Scientist: The target is a bacterial lipoprotein with this sequence: MKKIIVVSIALLLSGCVTQVDKFSYLKQWNDSWQACDRQGKTSTLTFPASPWFTALAREDKIAVLIYLNELKDYQCTEDEALRLKAVLADADITTLNDLLKGFIYFEAPDKEAIQHLDQSQVEALAKAIDGPFNPLKVAEDLGMLQP

The starting design is a 94-residue minibinder: GRAELLKRRAELQTEIPEIWEVIRILVIEAKATDQGNKDYIDNNAGNYSKGELDYLYWKRKEIKKDMQDEIVQKIGIYVNKQEELIEVEMLLAQ

Structure prediction before any mutation:
Amino acid sequence: MKKIIVVSIALLLSGCVTQVDKFSYLKQWNDSWQACDRQGKTSTLTFPASPWFTALAREDKIAVLIYLNELKDYQCTEDEALRLKAVLADADITTLNDLLKGFIYFEAPDKEAIQHLDQSQVEALAKAIDGPFNPLKVAEDLGMLQP
Amino acid sequence: GRAELLKRRAELQTEIPEIWEVIRILVIEAKATDQGNKDYIDNNAGNYSKGELDYLYWKRKEIKKDMQDEIVQKIGIYVNKQEELIEVEMLLAQ
């Protein structure tokens, strides 16, 4: 009886594997996004010491901080997002991807606002930050929110 | 039993399109709100110092994150209902 039930469930799961996989990947991405968001909101990150960053103009400091924040959010969910994208050909998930594109981090942040800066220094900061952080808290700690 | 499963399937078949429509509307509204916030900042940039403009862009980012969080929470509900429907259909197939 258990062996027959296991075989029947496996055959049903084989017929449902693609459907189960798409919602399982969506759930994994959704759970990861929420966990990464909580990590950022509760982060106690002390921003890495960088004489290069300290010497930047205010506009460039803000651009770097925005880029790093988006990069760490992207990297935190990257594996789950890649697995989800592999099944986005399905009509329901394709529609979701079209809705969310450009609004939720499925793509690495572009470098337009920081492309003029020393990229090795930006990369050093990115490597020194372990994961999602609270950009407003960091900006406040760095004295960047003053009028 | 089977009668309870059939009832639950019917409920899920109604609820899933409803939560999907909620998600769709929320995303459309969130994108429009973020664009409106961006347009306000851009159209009024001459009225603010550089520090004030930086604060407004940070505030826009915070509002966007709050809207993203609500949408992701609704997607979680949608996914849980879809997984439950799969389970109910599997049990009905036994």

What does the site look like?

Colleague: It is mostly helical. The binder's second helix runs from target R58 and I66, past W33 and F103, to F23, while its first helix rests on target L99 and its neighbours. All structures and binding outcomes here are computed, with no experiment behind them.

Scientist: Binder E83, in the second helix, only grazes target F23, S24 and K27. Is the target predicted to be bound less tightly after E83L?

Colleague: No, far more tightly. L83 packs against target F23 and K27, and binder V79 now reaches F23 as binder I86 loses it. Leucine probably suits the aromatic ring and lysine's hydrocarbon stem better than a carboxylate does. This design becomes the parent.

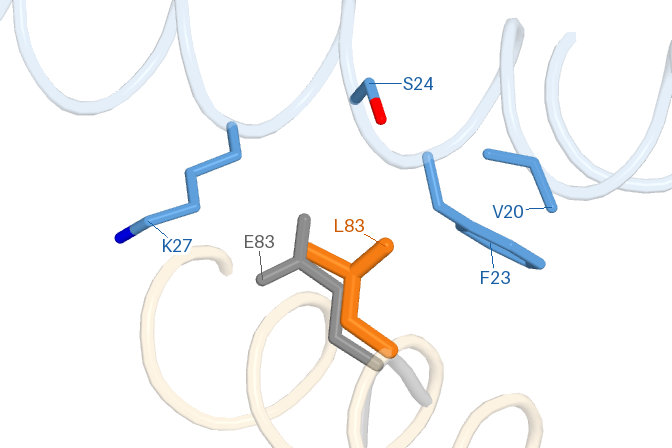
E83L, with the old side chain gray, the new one orange, and target V20, F23, S24 and K27 blue. Throughout, dashed lines are the polar contacts of just the one model drawn; some don't hold up in repeat predictions, and the text doesn't count them.

Scientist: I only have budget for designs expected to improve binding. Binder N80, a turn earlier, hydrogen-bonds to target K27. Does N80W qualify?

Colleague: It doesn't; predicted binding goes down. Tryptophan lies against K27 without the hydrogen bond, and the packing apparently fails to compensate.

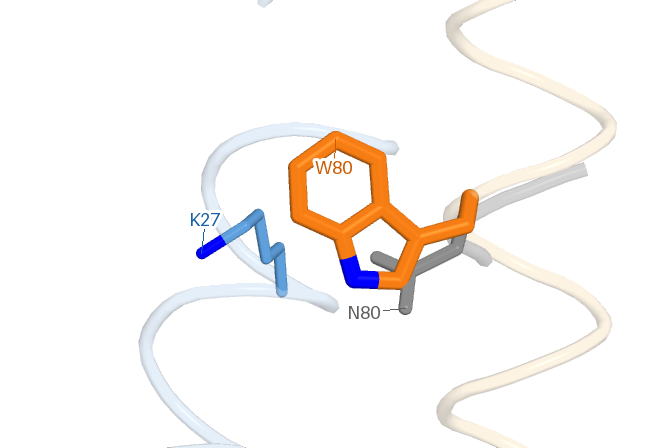
N80W beside target K27.

Scientist: Binder K65, midway along that helix, forms a salt bridge with target D37. Does K65H give better predicted affinity than the parent has?

Colleague: No, about equal. Histidine still touches D37 and hydrogen-bonds to it, which may stand in for the bridge.

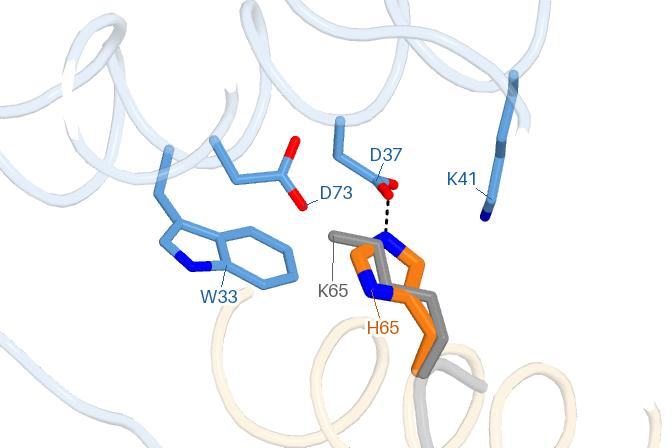
K65H with target W33, D37, K41 and D73.

Scientist: Binder V79 nestles against target F23, L26 and K27. Is V79R likely to strengthen binding?

Colleague: No, it is predicted to weaken it greatly. No reliable bound arrangement emerges, so the new contacts are unknown. A long, positive side chain presumably fits poorly in a greasy spot beside a lysine.

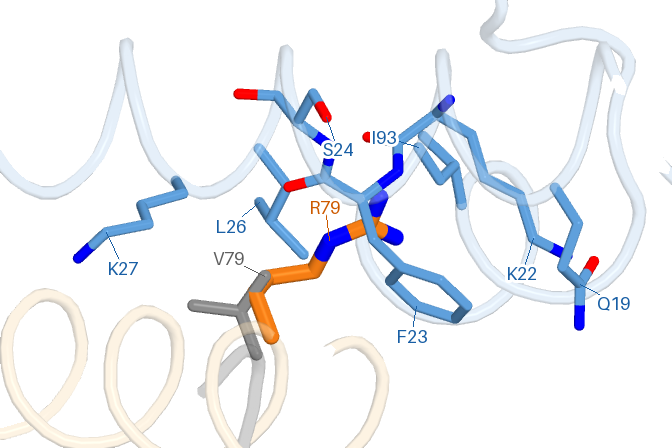
V79R laid onto the parent's pose, with target residues including F23, L26 and K27.

Scientist: The parent's L83 rests on target F23 and K27. Should we expect looser binding after L83N?

Colleague: Yes, much looser in the prediction. Asparagine makes no lasting contact, the binder shifts, and its distant W58 loses target L136, A139 and L145. With both glutamate and asparagine faring poorly, this position seems to need a nonpolar anchor.

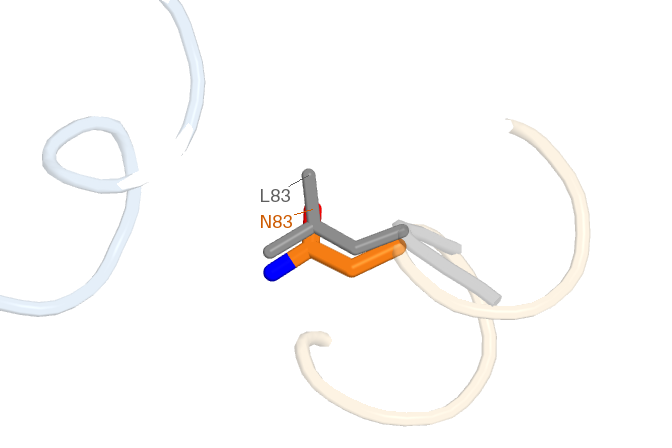
L83N, with the parent laid onto the new pose and no target residue near enough to draw.

Scientist: Binder E52, early in the second helix, just brushes target P147. Does E52Q earn a place in my budget?

Colleague: It doesn't; computed binding is flat. Glutamine finds no stable partner, so the charge at this fringe position probably matters little.

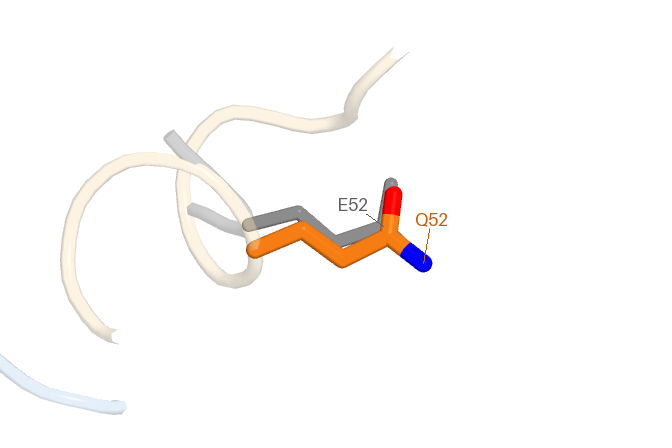
E52Q, with no target residue close enough to show.

Scientist: Toward the helix's other end, binder I86 touches target Q19 and V20. Does I86G improve the modelled affinity?

Colleague: No, it stays about level. Glycine gives up both contacts, suggesting that they contribute little.

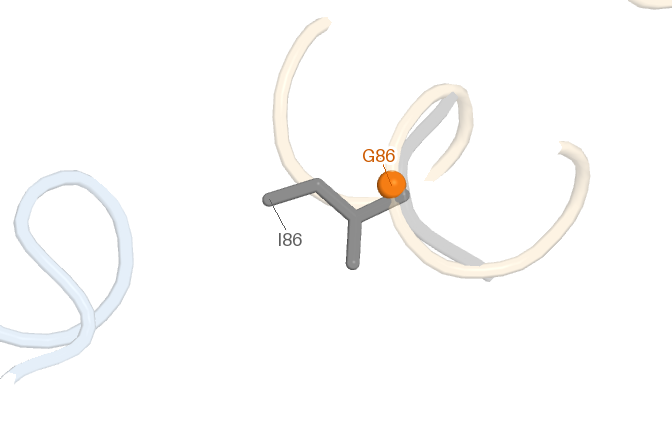
I86G, with the parent laid onto the new pose and no target residue within drawing range.

Scientist: Binder D69 makes a salt bridge with target K41 and sits near the negative target D37. Is D69L likely to strengthen binding?

Colleague: Yes, stronger binding is predicted. Leucine packs against target W33, and binder D66 takes over the bridge to K41. Binder K50 and Y55 also gain target R58 and L136, respectively, while binder W58 loses target L145. Trading charge repulsion for nonpolar packing probably explains the gain. The parent now carries E83L and D69L.

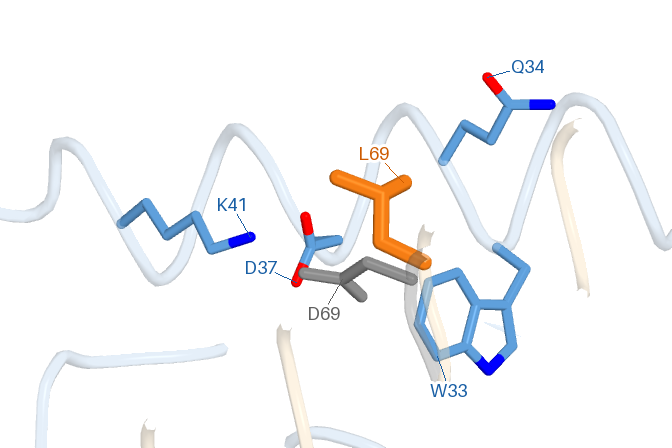
D69L with target W33, Q34, D37 and K41.

Scientist: Binder D54 pairs its charge with target R58. Will the modelled grip loosen after D54A?

Colleague: No, it is about as tight. The bridge goes, but alanine meets target I62, and binder Y55 and W58 pick up target L145. That packing may offset the loss.

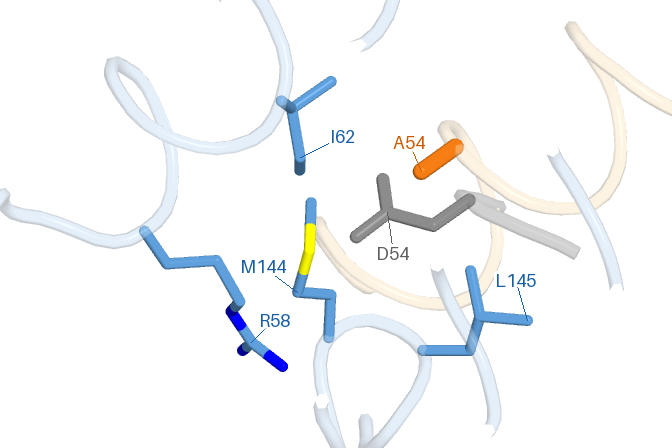
D54A with target R58, I62, M144 and L145.

Scientist: In this parent, binder I86 contacts target Q19, V20 and F23. Is I86V worth paying for?

Colleague: No, predicted binding hardly moves. Valine keeps only Q19, again suggesting that this side chain is dispensable.

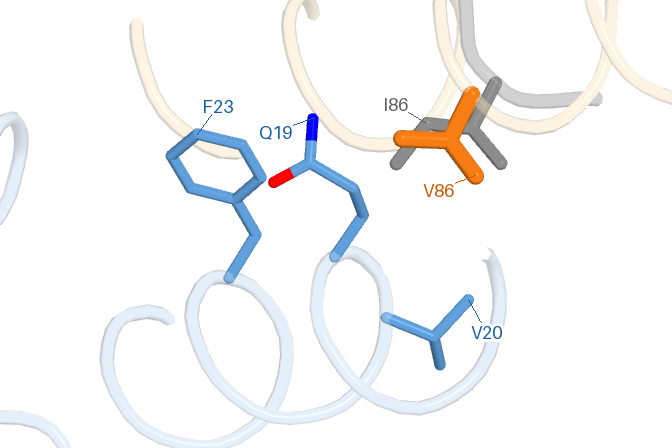
I86V with target Q19, V20 and F23.

Scientist: Binder Q68 lies against target W33, F103 and I104 and hydrogen-bonds to the F103 backbone. Does Q68I beat the parent's predicted affinity?

Colleague: No, it comes out poorer. Isoleucine touches the same three residues but cannot make the hydrogen bond, and binder W58, M67 and I71 each lose some packing. The target loop's backbone probably needs a polar partner here.

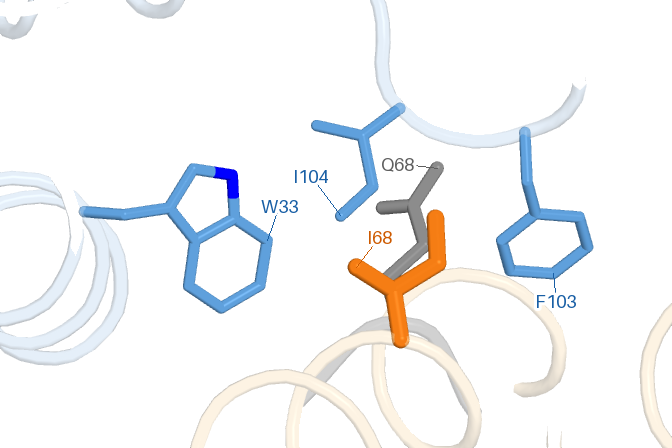
Q68I with target W33, F103 and I104.

Scientist: Binder D66 now holds the salt bridge to target K41. Is D66W likely to strengthen binding?

Colleague: No, it is predicted to be neutral. Tryptophan leans on K41 instead, perhaps an even exchange for the charge pair.

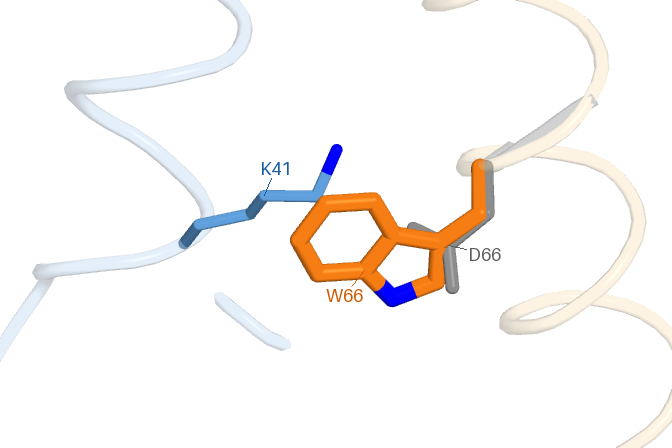
D66W beside target K41.

Scientist: Binder W58 sits among target L65, I66, P135, L136 and A139. Is the target expected to be held less tightly after W58F?

Colleague: No, about equally. Phenylalanine keeps those contacts and adds target I62 and L145. Either ring seems to serve this hydrophobic patch, though the contacts don't explain why the additions bring no gain.

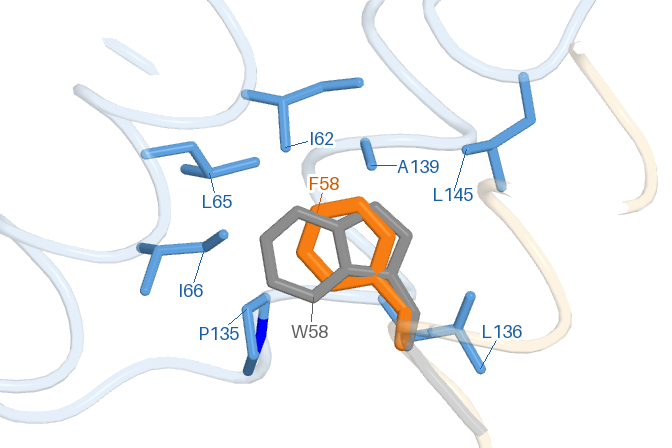
W58F with target I62, L65, I66, P135, L136, A139 and L145.

Scientist: Binder K61 has no consistent target partner in the parent. Does K61R qualify for my budget?

Colleague: It doesn't; modelled binding is flat. Arginine reaches target I66 and forms a salt bridge with target E70, but the cost of ordering and desolvating it may cancel the benefit.

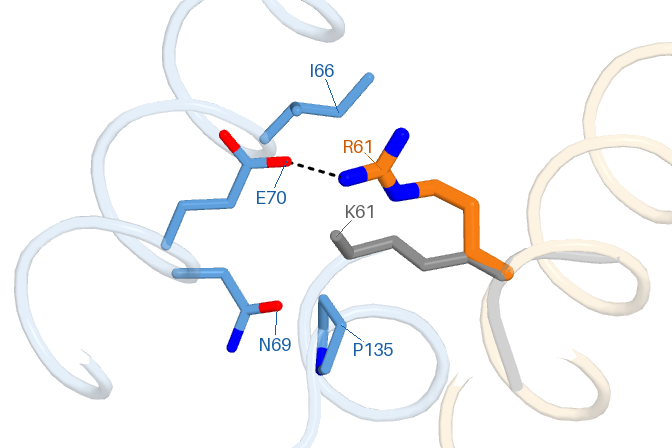
K61R with target I66, N69, E70 and P135.

Scientist: Back to binder L83, against target F23 and K27. Does L83I give better computed affinity than the parent has?

Colleague: No, much the same. Isoleucine keeps both contacts, so nonpolar character seems to matter more than where the side chain branches.

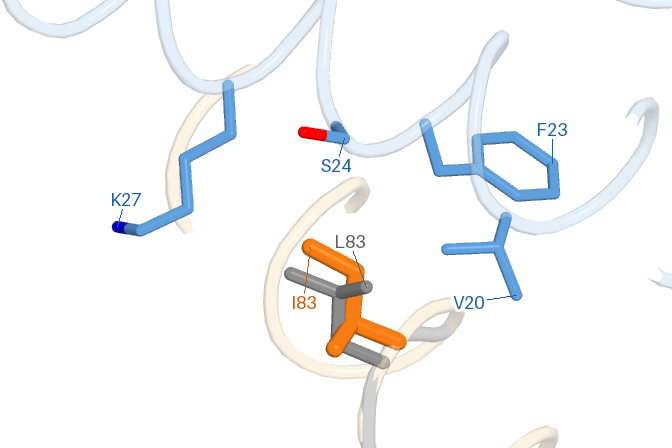
L83I with target V20, F23, S24 and K27.

Scientist: Binder K50 rests against target R58. Is K50R likely to tighten binding?

Colleague: No, the prediction is neutral. Arginine still touches R58 and gains a salt bridge with target E59, but its positive charge lies close to that of R58. Attraction and repulsion may balance.

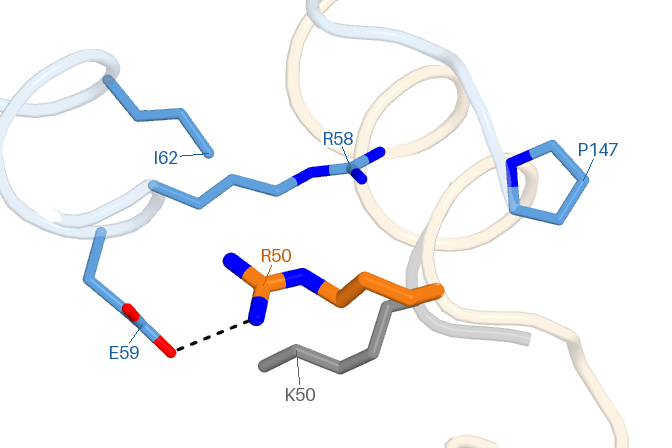
K50R with target R58, E59, I62 and P147.

Scientist: Which design comes out best overall?

Colleague: The one carrying just E83L and D69L. It has a confidently modelled interface and is predicted to bind far better than the start. Its sequence is: GRAELLKRRAELQTEIPEIWEVIRILVIEAKATDQGNKDYIDNNAGNYSKGELDYLYWKRKEIKKDMQLEIVQKIGIYVNKQLELIEVEMLLAQ

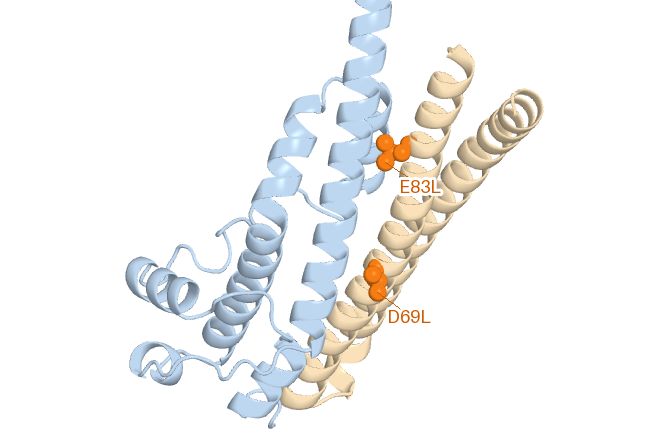
The final complex, with the target pale blue, the binder pale orange, and binder L69 and L83 as orange spheres.

Scientist: So what does this target want from a binder?

Colleague: The predictions favor a helix with nonpolar side chains facing the target's aromatic rings: leucine or isoleucine at binder position 83 and valine at 79 against target F23, and leucine at 69 against target W33. Tryptophan or phenylalanine at binder position 58 covers the patch around target I66 and L136. The binder's first helix also contacts target L99 and F103, though no mutation tests it.

They also favor keeping two hydrogen bonds, from binder Q68 to the target F103 backbone and from binder N80 to target K27. Binder positions 50, 52, 54, 61, 65, 66 and 86 tolerate the mutations tried without improving, even where a salt bridge is added.

In the binder, the predictions argue against glutamate or asparagine at 83, arginine at 79, aspartate at 69 beside target D37, and giving up the hydrogen bonds at 68 and 80 for hydrophobic packing alone.